# Editing a nanobody against a Parcubacteria endonuclease

The binder, a nanobody, covers a surface of a Parcubacteria group endonuclease formed by a strand, the loop leading into it and neighbouring helices. Hydrophobic side chains lie there among lysines and arginines.

Target sequence: MDSIYLLISETGDKTYIGFTNDIRERIKKHKDQHVKSTKYFGKFRCFIIENIDNIREARIREKYWKSCVGRKKLKYLFNHGPIV

Starting binder: EVQLVESGGGLVQPGGSLRLSCAASGFTLDYYGLAWFRQAPGKEREGVSGIDTLLEDTYYADSVKGRFTISSDNAKNTVYLQMNSLRPEDTAVYYCARGWLTVNGPPLESDLNYWGKGTLVTVSS

Predicted complex (target, then binder):
Amino acid sequence: MDSIYLLISETGDKTYIGFTNDIRERIKKHKDQHVKSTKYFGKFRCFIIENIDNIREARIREKYWKSCVGRKKLKYLFNHGPIV
Amino acid sequence: EVQLVESGGGLVQPGGSLRLSCAASGFTLDYYGLAWFRQAPGKEREGVSGIDTLLEDTYYADSVKGRFTISSDNAKNTVYLQMNSLRPEDTAVYYCARGWLTVNGPPLESDLNYWGKGTLVTVSS
Repeated sequence: MDSIYLLISETGDKTYIGFTNDIRERIKKHKDQHVKSTKYFGKFRCFIIENIDNIREARIREKYWKSCVGRKKLKYLFNHGPIV
Repeated sequence: EVQLVESGGGLVQPGGSLRLSCAASGFTLDYYGLAWFRQAPGKEREGVSGIDTLLEDTYYADSVKGRFTISSDNAKNTVYLQMNSLRPEDTAVYYCARGWLTVNGPPLESDLNYWGKGTLVTVSS
């Protein structure tokens, strides 16, 4: 199972979209500041955007959520919808 | 529908112990921040303890450190608060709440969007 996840800093001004097959191990790396892009996030929220069993579909969804269109949809959903 | 149901409250003498349970339904615990809050009559609601259910990191208010232990049992979809060495000032309604998974700190109260109805704990002779 592959997971696409969103990290949001406490103040909400920094975000990161990640892709992993081991969410616990990957979030642990973020916590330990071993991921350059999020090293200085401090306290952050984590949301699982999708869990996908099909690797081909998972890669398509990763590309979508990392696109400009996908990031805009995430902002809308975070403010108005089902990511809670 | 997301629901949180607290149980295990009651009357206990000072120095006693209680174990509170928060049974969750409508979601699985694995990817959320869970917290216990309490509110005594005439006081503002305050944070007691929080847990990151993914990494199992735990957080405590200074007033309860060493006496209270938060834990989760993902198989039972339940979060617990073990309260030892209870004092009269621990008297309050205790609430379970769920929000975003929070890393490097306790769940933010403003992010807690599902709340139980609470369970009363009274510590008195």

Every structure and outcome here is a computed prediction, untested by experiment. Numbering runs sequentially along each chain and follows no antibody scheme.

At the start, CDR3 pairs its backbone with target Phe44 and Cys46, CDR2 rests on the target helix spanning Ile23 to Lys31, and CDR1 touches target Ile48. Each variant is built from the best design so far, the incumbent, and compared with it.

## 1. Y31F

With Y31F, the binder is predicted to bind the target more tightly. In CDR1, Tyr31 touches only target Ile48, whereas Phe31 also reaches Ile23, Cys46 and Phe47. Shedding the hydroxyl probably lets the ring settle into this hydrophobic patch. Binder Leu54 loses contact with target Ile23, but the edit is kept.

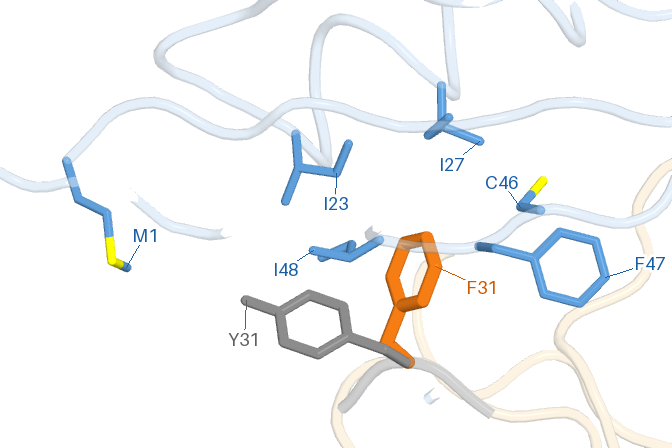
Y31F, with the old side chain in gray, the new one in orange, and target residues including Ile23, Cys46, Phe47 and Ile48 in blue. Each close-up shows one of several predicted models, with close polar atoms joined by dashes; a bond that most other predictions lack is treated as absent in the text.

## 2. L54I

If L54I is engineered into this binder, the target is expected to find it a far looser partner. Leu54 in CDR2 lies against target Arg24 and Ile27, and its backbone hydrogen-bonds to Arg24. The variant cannot be placed reliably, so a poor fit of the beta-branched isoleucine is only a guess. Leu54 stays.

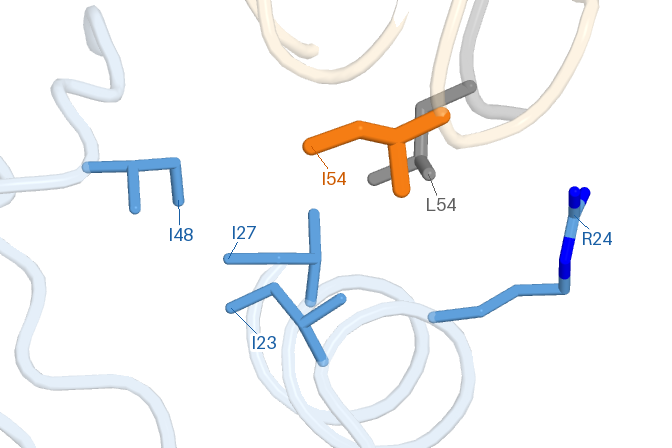
L54I beside target Ile23, Arg24, Ile27 and Ile48.

## 3. L55N

Under L55N, predicted affinity goes down sharply. Leu55 in CDR2 covers target Ile27, Lys28 and Lys31; with asparagine, no dependable binding mode emerges. Lysines have long hydrocarbon stems, which plausibly makes this helix face better suited to leucine than to a short amide. The edit is dropped.

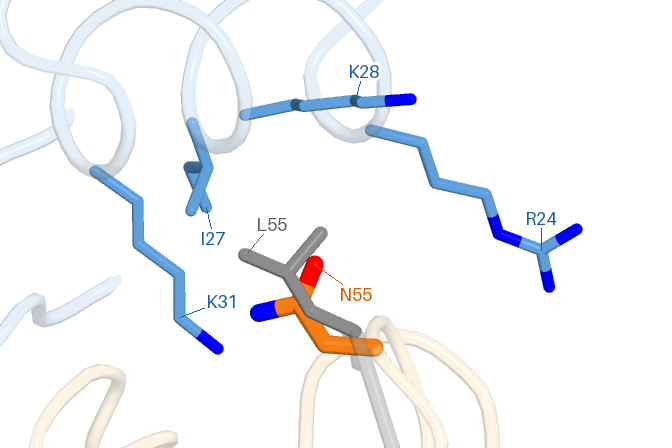
L55N beside target Arg24, Ile27, Lys28 and Lys31.

## 4. D111N

With D111N, the modelled binder appears to bind much less tightly. Asp111 in CDR3 forms a salt bridge with target Arg45, while the variant's placement is uncertain. Asparagine is nearly the same size but neutral, which points to the lost charge as the cause. Asp111 stays.

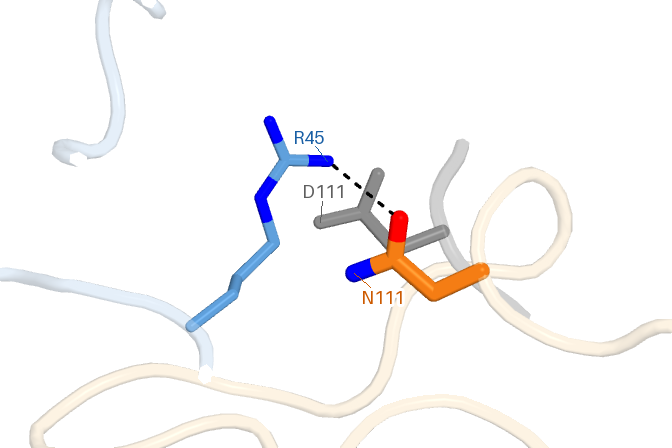
D111N beside target Arg45.

## 5. N104F

If N104F is introduced, the target is predicted to find the binder a much looser partner. Asn104 in CDR3 hydrogen-bonds to the backbone of target Gly42, in the loop. The variant yields no trustworthy complex, perhaps because a phenyl ring adds bulk and cannot make that bond. The incumbent stands.

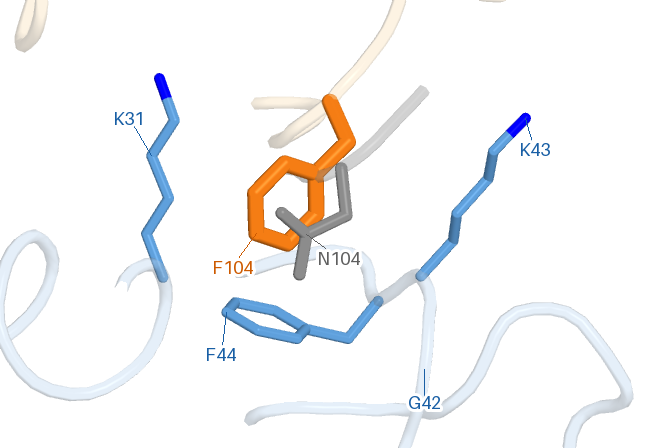
N104F beside target Lys31, Gly42, Lys43 and Phe44.

## 6. L101D

Under L101D, computed affinity falls steeply. Leu101 in CDR3 rests against target Cys46 and pairs with it backbone to backbone. The variant's contacts are unresolved, but aspartate is a poor strand former and costly to shield from water, so it may disrupt this pairing. Leu101 stays.

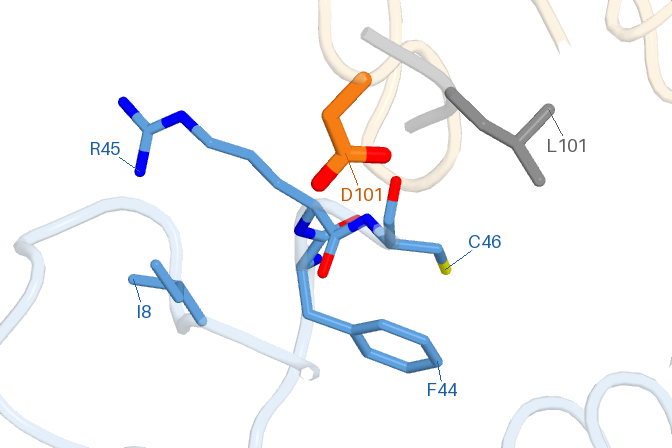
L101D, laid onto the earlier design's pose, with target Ile8, Phe44, Arg45 and Cys46.

## 7. F31L, L55P and T102V

With F31L, L55P and T102V, the binder is predicted to bind far less tightly. In the incumbent, Phe31 meets the hydrophobic patch, Leu55 the helix, and Thr102 target Lys43. The variant has no reliable placement and is discarded. Losing the ring or forcing proline into CDR2 could each hurt, but no edit is isolated.

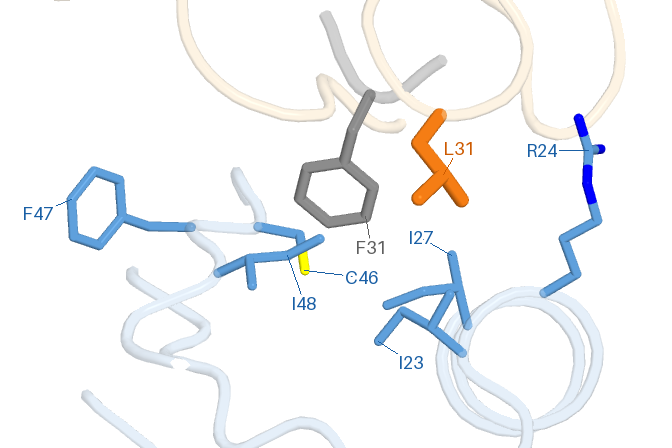
F31L with target residues including Ile23, Cys46, Phe47 and Ile48.

## 8. L101Q

If L101Q is built in, the target is expected to find the binder a looser partner. Gln101 retains the backbone bond and contact with target Cys46. Elsewhere, binder Phe31 loses target Cys46 and Phe47, binder Leu54 regains target Ile23, and binder Thr102 shifts from target Lys43 to Arg45. Leucine may help seat its neighbours, with a neutral amide less disruptive than aspartate. Leu101 is retained.

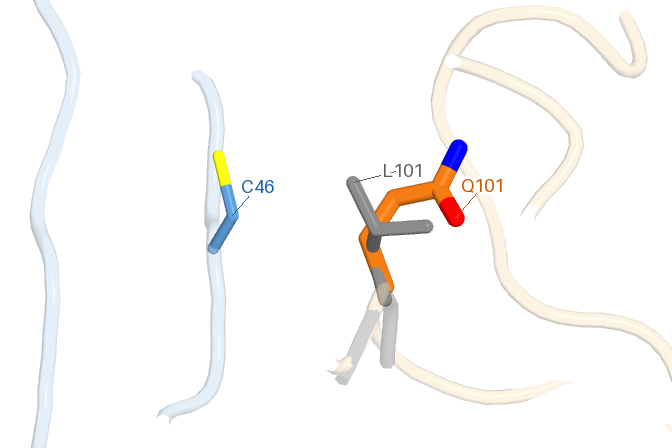
L101Q beside target Cys46.

## 9. W100M

Under W100M, predicted affinity goes up. In the incumbent's CDR3, Trp100 contacts target Arg45, Phe47, Phe78 and Pro82; Met100 keeps that set except for trading Pro82 for Ile83. A flexible hydrophobic chain may fit beside these aromatic rings better than a rigid indole, though such similar contacts explain little. This variant becomes the incumbent.

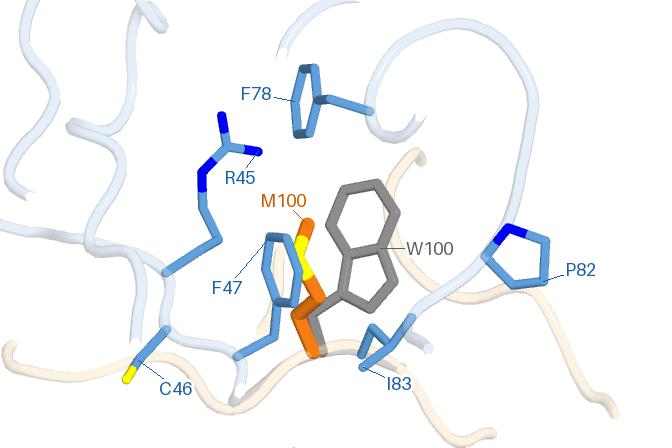
W100M with target residues including Arg45, Phe47, Phe78, Pro82 and Ile83.

## 10. N104R

With N104R, the modelled binder appears to bind far less tightly. Arg104 touches target Lys31, Gln33 and Gly42 but lacks the hydrogen bond that Asn104 makes to the Gly42 backbone. The added contact seemingly fails to compensate for a large charged group without bonding partners. The edit is set aside.

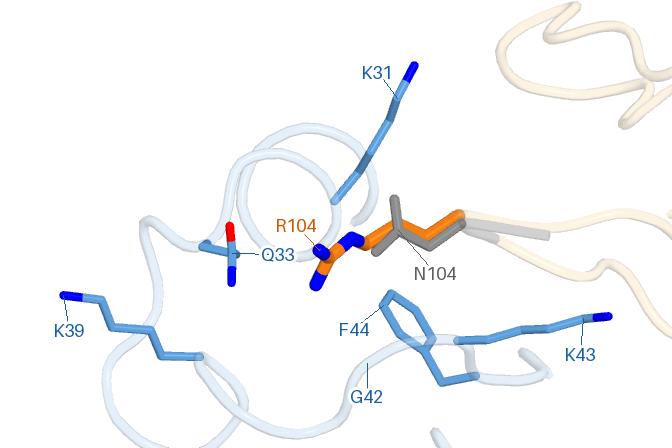
N104R with target residues including Lys31, Gln33 and Gly42.

## 11. G33A, N104R and L108S

If G33A, N104R and L108S are engineered in together, the target is predicted to find the binder a tighter partner. Where Asn104 bonds only to target Gly42, Arg104 now hydrogen-bonds to the target backbone at His30, Lys31, Thr38, Lys39 and Gly42, and lies against Lys31, Gly42 and Phe44. Backbone carbonyls are natural partners for a guanidinium group.

Ala33 in CDR1, like the glycine before it, makes no consistent target contact. Leu108 in CDR3 contacts target Glu10, Lys43 and Arg45, whereas Ser108 only grazes Lys43. Binder Asp57 and Met100 add contact with target Lys31 and Cys46, respectively.

Since N104R alone fares badly, one or both companions probably help the arginine seat differently, but their roles cannot be separated. All three edits are carried forward.

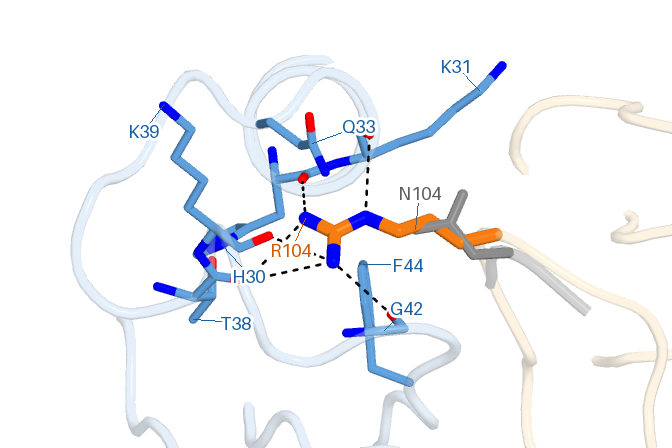
N104R with target residues including His30, Lys31, Thr38, Lys39 and Gly42.

## 12. G105D

Under G105D, computed affinity drops sharply. Gly105 in CDR3 only brushes target Lys43, and the variant cannot be positioned with confidence. An acid beside a lysine looks attractive, but the loop may need glycine's small size or backbone freedom. Gly105 stays.

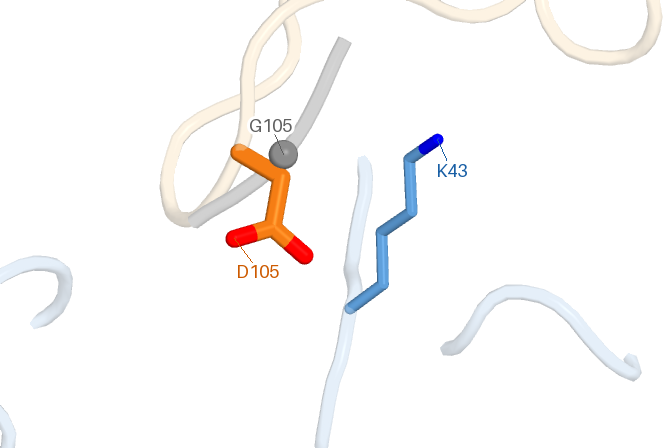
G105D beside target Lys43.

## 13. V103A, G105D and D111E

With V103A, G105D and D111E, the binder is expected to bind much less tightly. In the incumbent, Val103 contacts target Lys31 and Phe44 and pairs with the Phe44 backbone, while Asp111 bridges to target Arg45. No credible complex emerges, and the incumbent stands. G105D is very damaging alone, so this says little about the smaller alanine or longer glutamate.

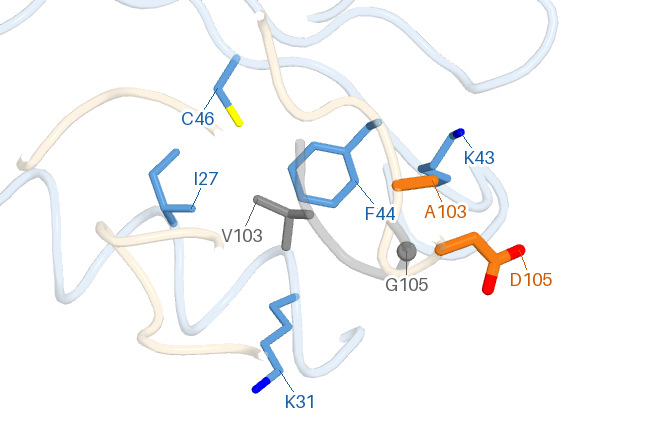
V103A and G105D, laid onto the earlier design's pose, with target residues including Lys31, Lys43 and Phe44.

## 14. L101M, T102Y and R104N

If L101M, T102Y and R104N are introduced, the target is predicted to find the binder a far looser partner. Met101 preserves the pairing with target Cys46, and Tyr102 reaches target Arg45 as well as Lys43. Of the arginine's network, Asn104 keeps only the bond to target Gly42.

Binder Asp111 also loses its salt bridge, while binder Leu55 and Asp57 lose packing against target Ile27 and Lys31, respectively. The diminished network and a tyrosine crowding Arg45 are both plausible causes. None of the edits is kept.

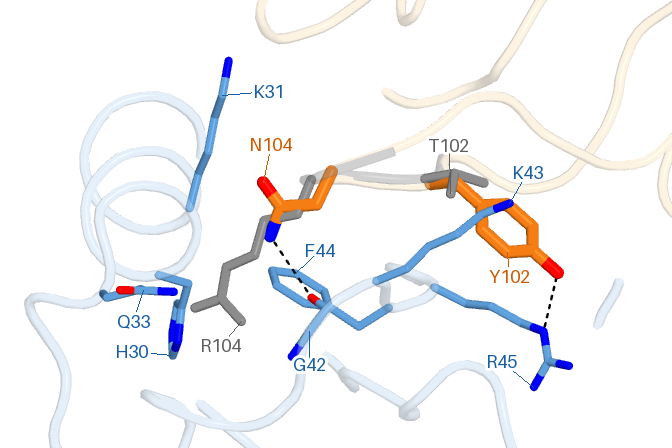
R104N and T102Y with target residues including Lys31, Gly42, Lys43 and Arg45.

## 15. L55F, D57N and R104Y

Under L55F, D57N and R104Y, predicted affinity goes far down. The edits enlarge binder Leu55 against the helix, neutralize the CDR2 acid that bridges to target Lys31, and remove the arginine that bonds to the target backbone. With no dependable geometry for the variant, blame cannot be divided. The incumbent remains.

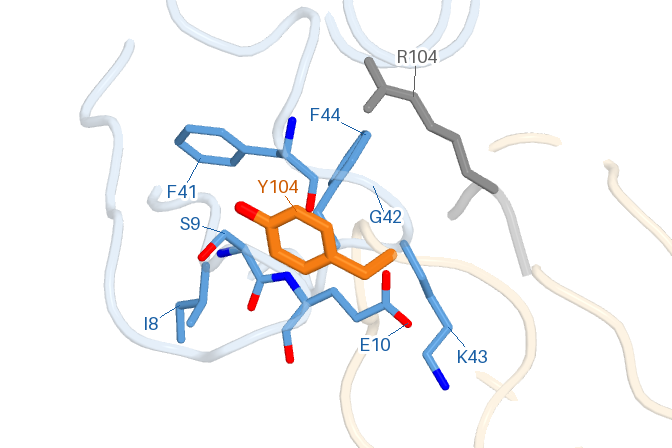
R104Y, laid onto the earlier design's pose, with target residues including Glu10, Phe41, Gly42, Lys43 and Phe44.

## 16. R104Y

With R104Y alone, the modelled binder appears to bind much less tightly, and its placement is uncertain. Tyrosine presumably cannot replace the bonds from Arg104 to the target's helix end and loop. This edit could account for the previous loss, though that does not clear L55F or D57N. Arg104 stays.

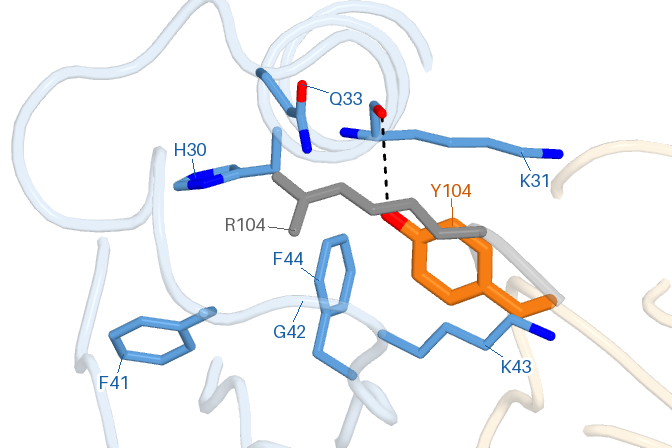
R104Y with target residues including His30, Lys31, Gly42 and Phe44.

## The final design

The best design is variant 11, which carries Y31F, G33A, W100M, N104R and L108S. It is predicted to bind far better than the starting binder, and its interface is modelled with confidence.

Final binder: EVQLVESGGGLVQPGGSLRLSCAASGFTLDFYALAWFRQAPGKEREGVSGIDTLLEDTYYADSVKGRFTISSDNAKNTVYLQMNSLRPEDTAVYYCARGMLTVRGPPSESDLNYWGKGTLVTVSS

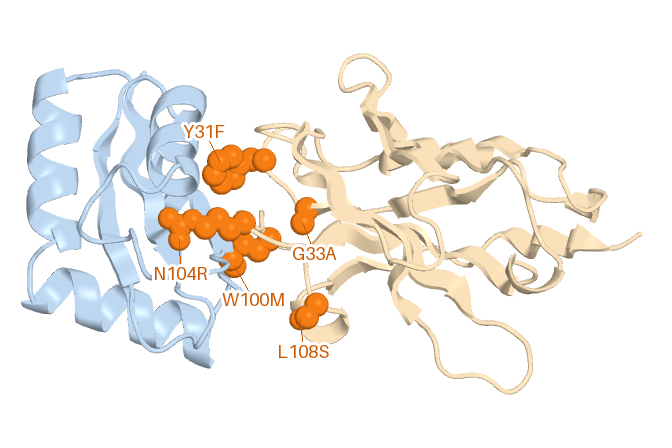
The final complex, with the target in pale blue, the binder in pale orange, and side chains that differ from the start as orange spheres.

## What this target wants

The predictions favor a CDR3 that pairs its backbone with target Cys46 and Phe44 through Leu101 and Val103. Around that pairing they favor well-fitted hydrophobic side chains: phenylalanine over tyrosine at binder position 31, methionine over tryptophan at 100, and leucines at 54 and 55 against the helix.

They also favor the charge of binder Asp111 opposite target Arg45. Binder Asp57 makes a similar bridge to target Lys31, though it is never edited alone. Binder position 104 does best when it hydrogen-bonds to the target backbone, through asparagine or, in the design that also has Ala33 and Ser108, arginine.

The binder edits to avoid, by these predictions, are aromatic rings at 104, arginine there on its own, aspartate or glutamine at 101, isoleucine at 54, asparagine at 55 or 111, and aspartate in place of Gly105.